# Nanobody substitutions against an HPt domain-containing protein

The target was an HPt domain-containing protein from *Marispirochaeta aestuarii*.

Target sequence: METPFNQSMLQEIYEGDTDLFMELMEMVQNRVFDDMEEIRTLIRRNEHRQLRHKVHQTKSMLVSIAAGPSVSAAENLEAAVREGRDAEYSSLFSSLVFEIRALIAYYKEGNWRSHF

Starting nanobody, numbered sequentially rather than by an antibody scheme: QVQLVESGGGLVQAGGSLRLSCVVSGSISSIDELGWYRQAPGKQRELVAAIFSLGITNYVDSVKGRFTISKDNAKKTVYLQMNSLKPEDTADYFCNLFGFSYGRYDVWGQGTQVTVSS

Here is the predicted structure of the unmutated complex.
């Protein structure tokens, strides 16, 4: 199983500053589930402009913590929204939720520290 | 208050099958989204399978084609059918709710042990 973080990006962005990384991860954990709920609602209502904006915001937050697989899932959903491929929204959103849940579980287990 | 109880683990030969159950109880009306995790000795806990609303499922590559997640809302139960088991599937298996309806509960049960012998 691939790790939920891009190890080279973690080192490049944070340069061993685990306190900064933890601070950003706490911010992500406090927001990301609200973002996922909002995205689910926007998909259900087919609110294209608001959905595009929220998915982009969520992606940017995931980039800040070098969450490679989650960023890729967010990019796929963002592209589908940009191109109006609404038949794919639910499946791509489920992939994003899957990666975010994997990320949070990995972070809480503490093994991410070995990459700093 | 939500509680999760895993069961169905055991000792099985490589190539064998097991079906795990996760019974969800407490103040819930339905199971929307749930993941199965596993943790081998000395390893980190990893998400291996998930089921979402509308029946959408996701799996990590190492279990695709061998594991199937399903749910029975009437019984408030989620299953993990594990076929073609390999020794590397040996782990404690846990379920946990993803569901936005249930907030951000981080409650884990005791898990159920799966041991796959060669």
């Amino acid at each position: 199983m691939e790790t939920p973080f891009n190890q080279s990006m973690l080192q490049e962005i944070y340069e061993g500053d685990t306190d900064l990384f933890m601070e950003l991860m706490e911010m992500v954990q406090n927001r990301v589930f609200d973002d996922m709920e909002e995205i689910r609602t926007l998909i259900r209502r087919n609110e294209h402009r608001q959905l595009r904006h929220k998915v982009h915001q969520t992606k940017s937050m995931l980039v800040s913590i070098a969450a490679g697989p989650s960023v890729s899932a967010a990019e796929n959903l963002e592209a589908a929204v940009r191109e109006g491929r609404d038949a794919e929204y639910s499946s791509l959103f489920s992939s994003l939720v899957f990666e975010i849940r994997a990320l949070i579980a990995y972070y809480k287990e503490g093994n991410w520290r070995s990459h700093f | 208050q939500v509680q999760l109880v895993e069961s169905g683990g055991g000792l099985v030969q490589a190539g064998g099958s097991l079906r795990l159950s996760c019974v969800v109880s407490g103040s819930i009306s339905s199971i929307d989204e749930l993941g199965w995790y596993r943790q081998a000795p000395g390893k980190q806990r990893e998400l291996v399978a998930a089921i979402f609303s509308l029946g959408i499922t996701n799996y990590v590559d190492s279990v695709k084609g061998r594991f199937t997640i399903s749910k029975d809302n009437a019984k408030k139960t989620v299953y993990l059918q594990m076929n073609s088991l390999k020794p590397e599937d040996t782990a404690d298996y846990f379920c946990n709710l993803f569901g936005f309806s249930y907030g951000r509960y981080d409650v884990w049960g005791q898990g159920t042990q799966v041991t796959v012998s060669s």

All structures and effects on binding described here were predicted by a computational model, and none was measured in a laboratory.

## 1. Arg104 to Phe

Changing Arg104 to Phe in the binder's CDR3 loop caused a large predicted loss. The arginine had rested against target Phe33 and formed a salt bridge with target Asp34. The mutant could not be placed reliably on the target, perhaps because phenylalanine, though suited to an aromatic neighbour, cannot replace a charge pair.

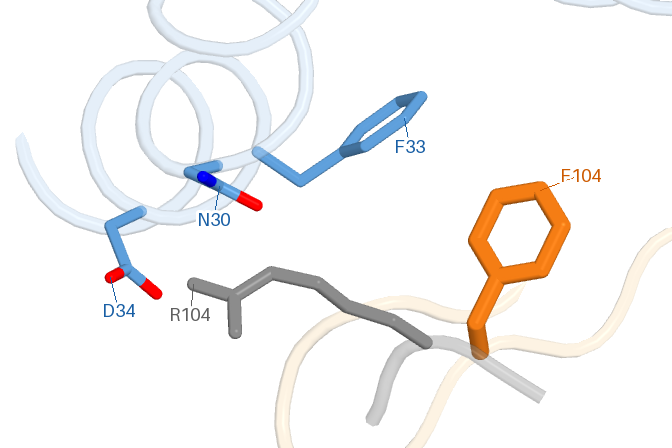
Arg104 to Phe, with the old side chain in gray, the new one in orange and target Asn30, Phe33 and Asp34 in blue. Each close-up shows one of several predicted models, with close polar atoms joined by dashes; a bond that most other predictions lack is treated as absent in the text.

## 2. Asn58 to Tyr and Phe100 to Gln

This mutant combined Asn58 to Tyr in CDR2 with Phe100 to Gln in CDR3, and the predicted loss was large. Asn58 had hydrogen-bonded to target Ser95 and touched target Phe98, while Phe100 had covered target Met36, Glu37, Arg40, Phe93 and Val97. The new contacts were uncertain. Crowding at position 58 or a polar amide on a partly hydrophobic patch could have been responsible.

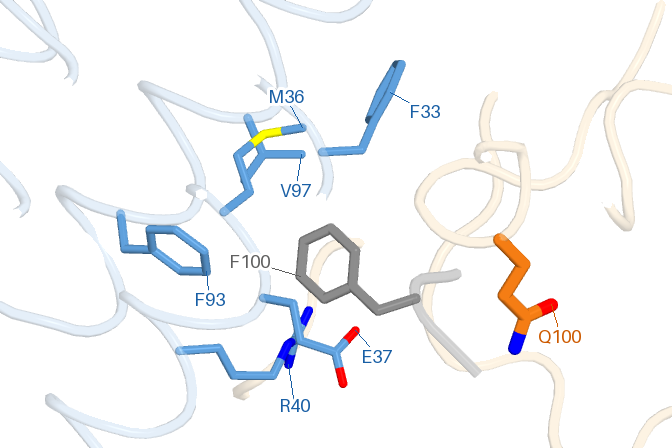
Phe100 to Gln, overlaid on the parent's pose, near target Met36, Glu37, Arg40, Phe93 and Val97.

## 3. Ile56 to Lys

The CDR2 substitution Ile56 to Lys brought a large predicted loss. Isoleucine had lain against target Ser90, and no dependable binding geometry emerged with lysine. A long, positive side chain may have suited that surface less well than a compact, branched hydrocarbon, although this modest contact hardly explained the size of the effect.

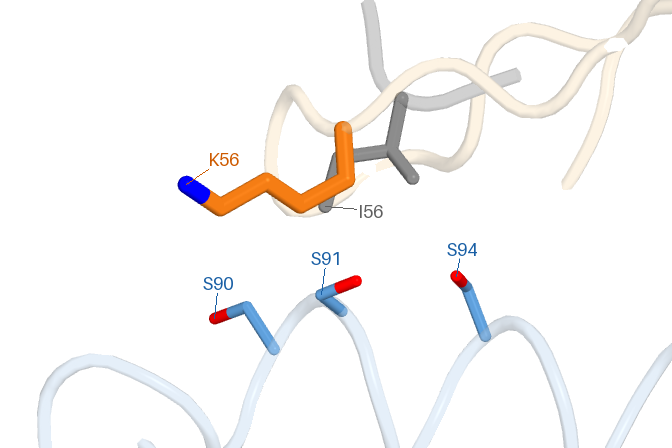
Ile56 to Lys beside target Ser90, Ser91 and Ser94.

## 4. Phe98 to Tyr and Gly99 to Tyr

Two adjacent CDR3 substitutions, Phe98 to Tyr and Gly99 to Tyr, gave a predicted loss. Binder Phe98 had met target Arg101 through packing and a backbone hydrogen bond, whereas Gly99 had only grazed it. The mutant's position was unresolved. Replacing glycine with a ring may have restricted the loop, but the added hydroxyl at position 98 could also have mattered.

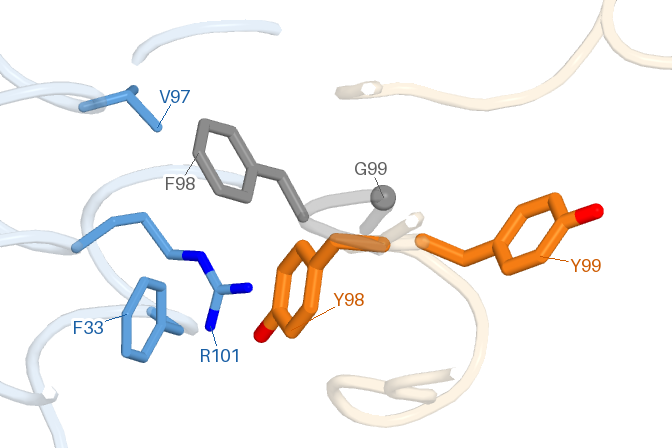
Binder Phe98 to Tyr and Gly99 to Tyr with target Phe33, Val97 and Arg101.

## 5. Ala50 to Arg and Asn58 to Asp

Pairing Ala50 to Arg with Asn58 to Asp, both in CDR2, led to a large predicted loss. Both original residues had touched target Phe98, and Asn58 had also hydrogen-bonded to target Ser95. The model settled on no clear complex. Two charges, one on a long side chain, were plausibly hard to accommodate around the target's nonpolar ring.

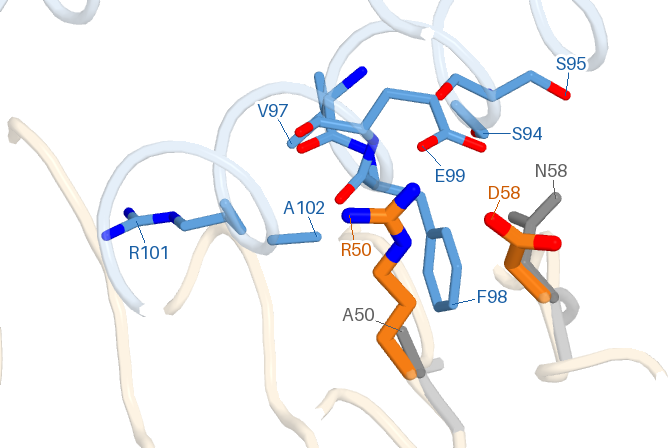
Ala50 to Arg and Asn58 to Asp, overlaid on the parent's pose, near target Ser94, Ser95, Phe98 and Arg101.

## 6. Phe100 to Leu

With Phe100 to Leu in CDR3, predicted binding was essentially unchanged. Leucine still touched target Met36 and Glu37 but gave up the ring's packing on target Arg40, Phe93 and Val97. Binder Gly99 gained a backbone hydrogen bond to target Arg101, which may have compensated. The parent sequence kept its phenylalanine.

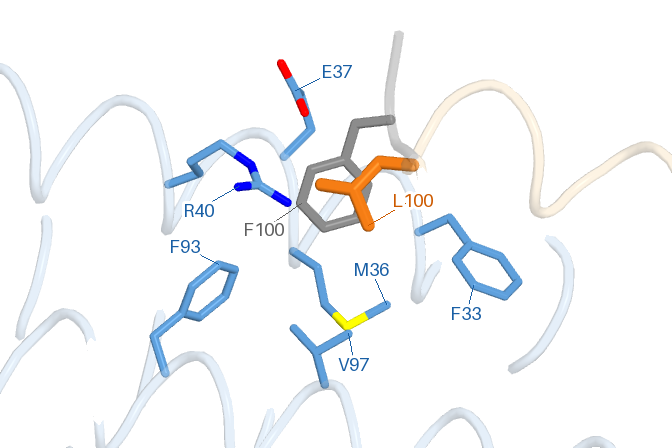
Phe100 to Leu among target Met36, Glu37, Arg40, Phe93 and Val97.

## 7. Leu54 to Phe

Substituting Leu54 to Phe in CDR2 produced a large predicted loss. Leucine had merely brushed target Ser90, and the mutant had no trustworthy placement, so the contacts did not explain the result. A rigid aromatic ring may simply have fitted poorly beside this polar part of the target.

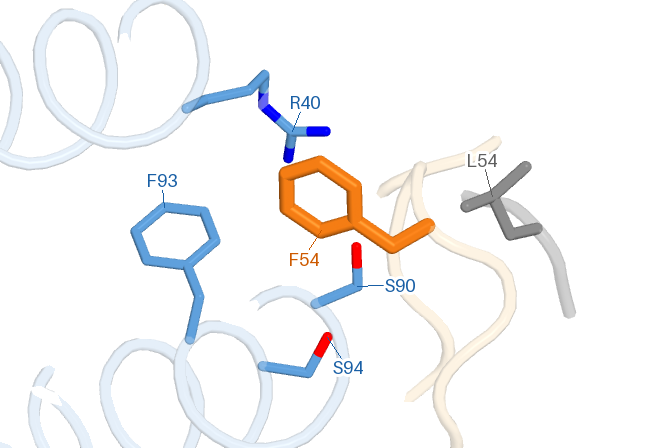
Leu54 to Phe, overlaid on the parent's pose, near target Arg40, Ser90, Phe93 and Ser94.

## 8. Phe52 to Leu and Asp106 to Trp

The mutant carrying Phe52 to Leu in CDR2 and Asp106 to Trp in CDR3 showed a large predicted loss. Phe52 had lain across target Ser94, Val97 and Phe98, and Asp106 had formed a salt bridge with target Lys108. Neither new residue could be located with confidence. A bulky indole in place of a small acid may have been disruptive, but the two substitutions were not separated.

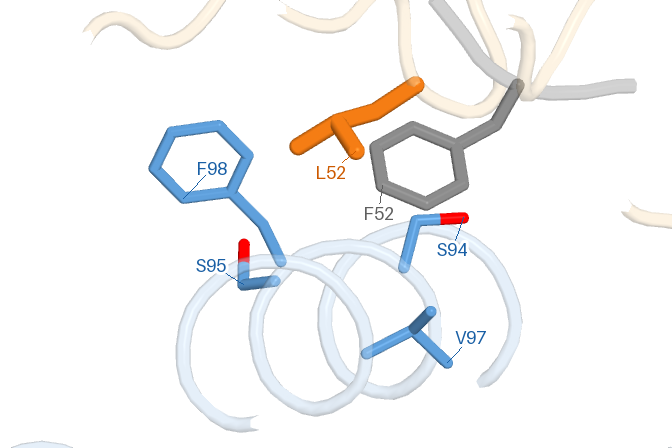
Phe52 to Leu facing target Ser94, Ser95, Val97 and Phe98.

## 9. Asn58 to Ile and Gly99 to Asn

When Asn58 to Ile in CDR2 accompanied Gly99 to Asn in CDR3, a large predicted loss followed. The resulting interface was uncertain. Isoleucine's side chain could not reproduce the hydrogen bond to target Ser95, and asparagine added bulk where glycine had skimmed target Arg101. Both positions had appeared in earlier losses, but always alongside another substitution, leaving the cause open.

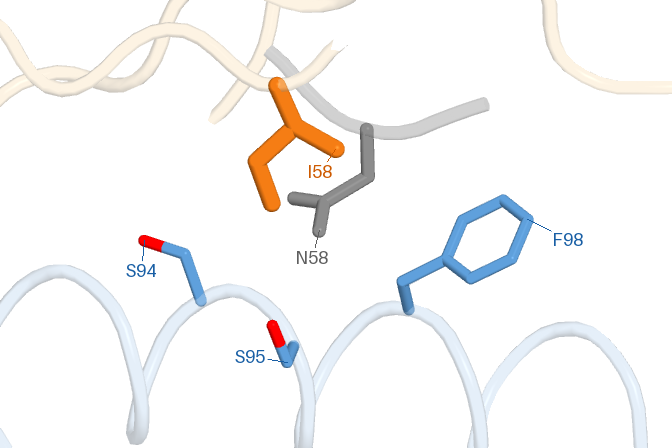
Asn58 to Ile next to target Ser94, Ser95 and Phe98.

## 10. Phe100 to Met

Phe100 to Met in CDR3 made no appreciable difference to predicted binding. The ring's broad packing shrank to a glancing contact with target Glu37. Together with the leucine mutant, this suggested that a residue with many neighbours need not be indispensable, at least when its replacement is hydrophobic. The starting nanobody remained the parent sequence.

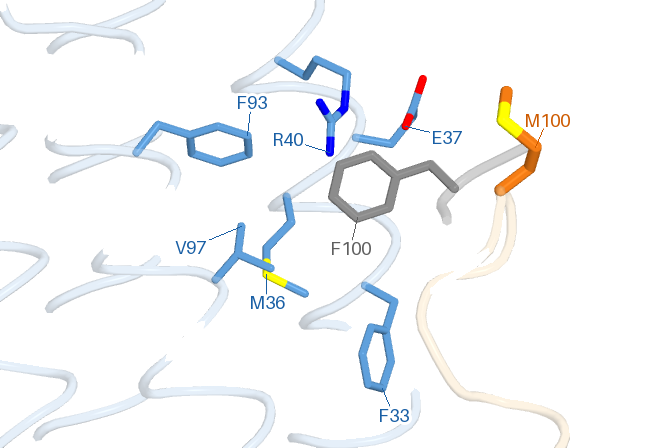
Phe100 to Met among target Met36, Glu37, Arg40, Phe93 and Val97.

## 11. Phe52 to Asp

Changing Phe52 to Asp in CDR2 produced a large predicted gain. Aromatic packing on target Ser94, Val97 and Phe98 gave way to a hydrogen bond with that serine. Binder Asn58 gained hydrogen bonds to the same serine, including its backbone, and binder Asp32 formed a salt bridge with target Arg40. Meanwhile, binder Arg45 lost its packing on target Glu109, and binder Phe98 lost its backbone hydrogen bond to target Arg101.

The small polar side chain may have let the surrounding loops settle into better polar contacts, outweighing those surrendered. This mutant became the parent sequence.

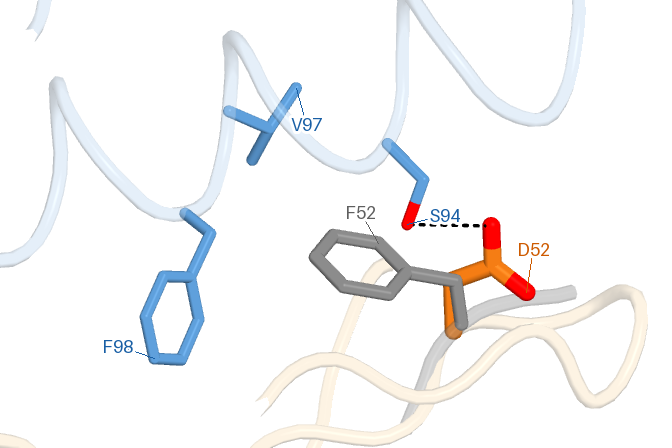
Phe52 to Asp facing target Ser94, Val97 and Phe98.

## 12. Ala50 to Lys and Tyr102 to Phe

Against the new parent sequence, Ala50 to Lys in CDR2 with Tyr102 to Phe in CDR3 gave a large predicted loss. Ala50 had sat against target Phe98, while Tyr102 had lacked a stable partner. The mutant's binding mode was unclear. As with arginine earlier, a long cation at position 50 may have crowded the target's ring, though neither was tested alone.

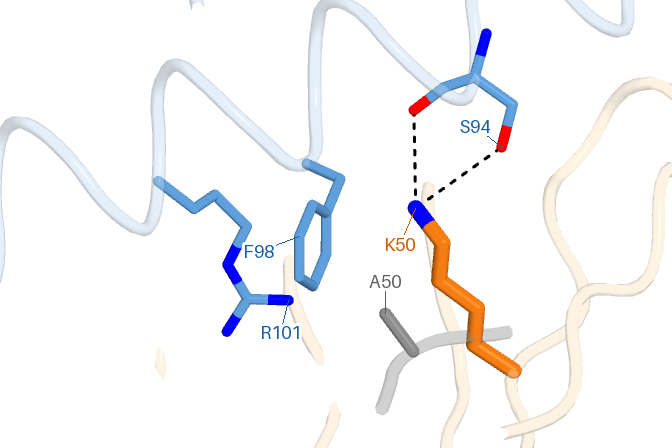
Ala50 to Lys near target Ser94, Phe98 and Arg101.

## 13. Leu54 to Glu and Tyr102 to Gly

Together, Leu54 to Glu in CDR2 and Tyr102 to Gly in CDR3 yielded a predicted gain. Where leucine had scarcely reached target Ser90, glutamate hydrogen-bonded to it and formed a salt bridge with target Arg44. Gly102 made a backbone hydrogen bond to target Glu37, where tyrosine had held no steady contact. Binder Asn96 added a backbone hydrogen bond to target Arg101, and binder Asp106 regained the salt bridge to target Lys108 seen at the start.

Charge pairing and a more flexible loop could each have contributed. Both substitutions entered the parent sequence.

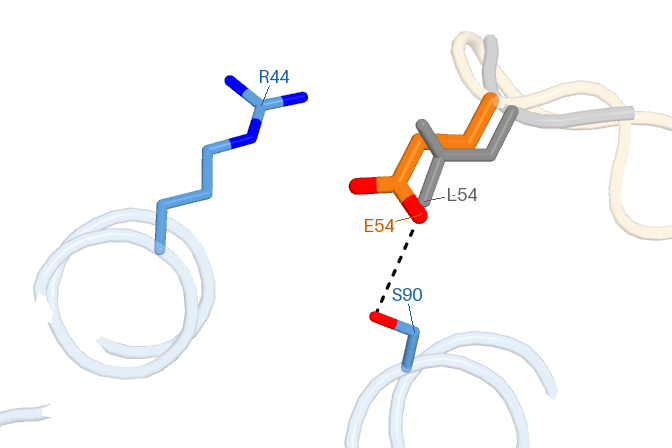
Leu54 to Glu beside target Arg44 and Ser90.

## 14. Glu33 to Ala and Phe98 to Leu

For Glu33 to Ala in CDR1 combined with Phe98 to Leu in CDR3, the predicted loss was large. In the parent sequence, Glu33 touched target Val97 and formed a salt bridge with target Arg101, which alanine hardly reached. Binder Phe98 had spanned target Phe33, Met36, Val97, Arg101 and Ile104, but leucine engaged only the arginine, through packing and a backbone hydrogen bond.

Hydrogen bonds from binder Asn96 to target Arg101 and from binder Gly102 to target Glu37 also disappeared. Removing the acid may have loosened a wider polar network.

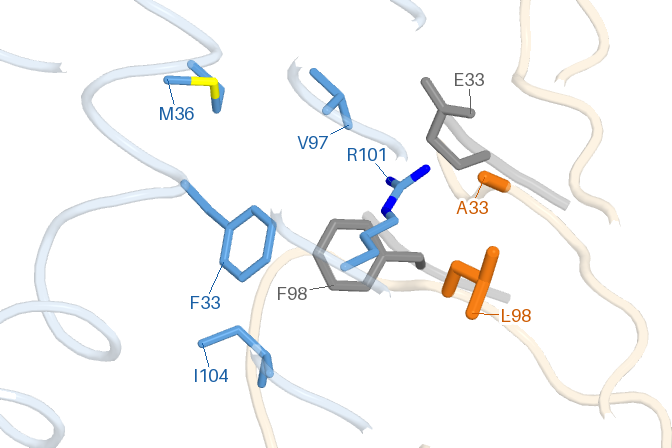
Binder Glu33 to Ala and Phe98 to Leu with target Phe33, Met36, Val97, Arg101 and Ile104.

## 15. Phe98 to Leu and Arg104 to Phe

The CDR3 pair Phe98 to Leu and Arg104 to Phe left predicted binding about level, and neither was retained. Leu98 kept part of the former packing, on target Phe33 and Arg101. This tolerance pointed toward Glu33 to Ala as the main cause of the preceding loss, without proving it.

Phe104 rested on target Phe33, as arginine had. Unlike in the starting nanobody, Arg104 here had no salt bridge with target Asp34 to lose, which may explain why the same substitution was now tolerated.

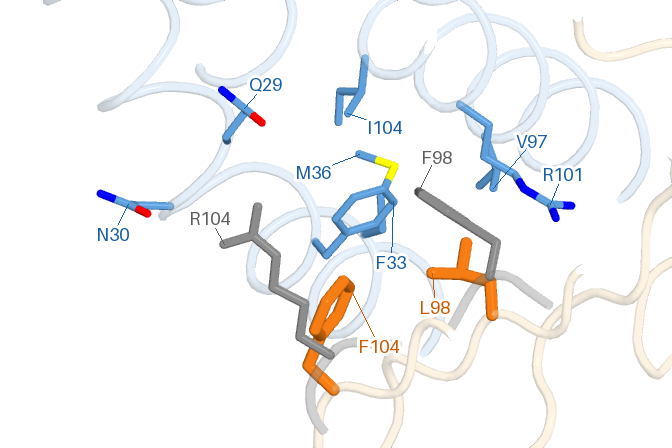
Binder Phe98 to Leu and Arg104 to Phe near target Asn30, Phe33, Met36 and Arg101.

## 16. Glu54 to Asp

Shortening Glu54 to Asp in CDR2 was predicted to be neutral. Aspartate preserved the salt bridge with target Arg44 but lost the hydrogen bond to target Ser90, while binder Arg104 picked up a contact with target Asn30. The negative charge appeared to matter more than its exact reach. The parent sequence kept glutamate.

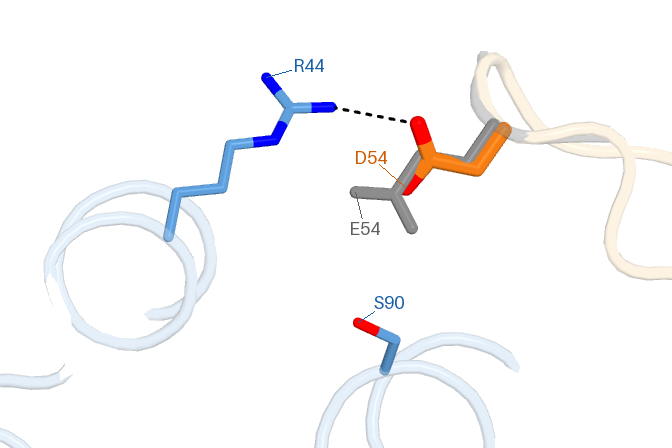
Glu54 to Asp beside target Arg44 and Ser90.

## The resulting design and the target's preferences

The best design was mutant 13, carrying Phe52 to Asp, Leu54 to Glu and Tyr102 to Gly. It had a confidently modelled interface and a large predicted gain over the starting nanobody.

Final sequence: QVQLVESGGGLVQAGGSLRLSCVVSGSISSIDELGWYRQAPGKQRELVAAIDSEGITNYVDSVKGRFTISKDNAKKTVYLQMNSLKPEDTADYFCNLFGFSGGRYDVWGQGTQVTVSS

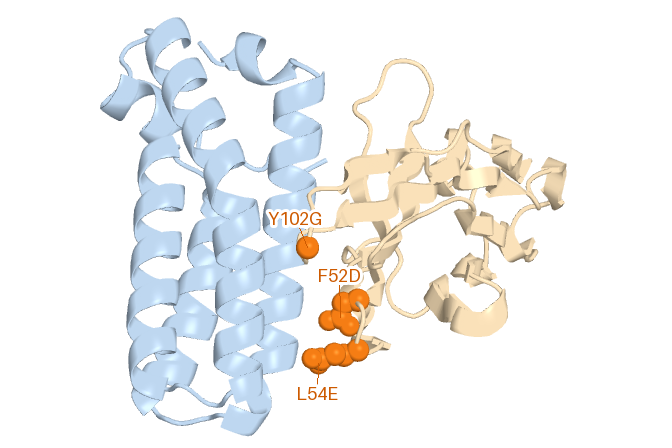
The whole final complex, with the target in pale blue, the binder in pale orange and the side chains that differ from the start as orange spheres.

On this helical surface, the predictions favored binder acids facing the target's positive residues: Asp32 with target Arg40, Glu33 with target Arg101, Glu or Asp at position 54 with target Arg44, and Asp106 with target Lys108. The only predicted gain traced to a single substitution came from Asp52, a small hydrogen-bond acceptor beside target Ser94.

Nonpolar contacts complemented these pairs. Binder Leu47, Ala50 and Val60 surrounded target Phe98, joined by the hydrogen-bonding Asn58. Binder Phe98 and Phe100 covered the patch around target Phe33, Met36 and Val97, where smaller hydrophobic residues could be tolerated but brought no predicted gain. Glycine at binder position 102 suited a backbone contact with target Glu37.

The predictions disfavored Phe at binder position 54, Lys at 56, and replacing Arg104 with Phe while it held a salt bridge. Less directly, the paired substitutions argued against long cations at 50, removing the acid at 33, and replacing Asn58 or Gly99.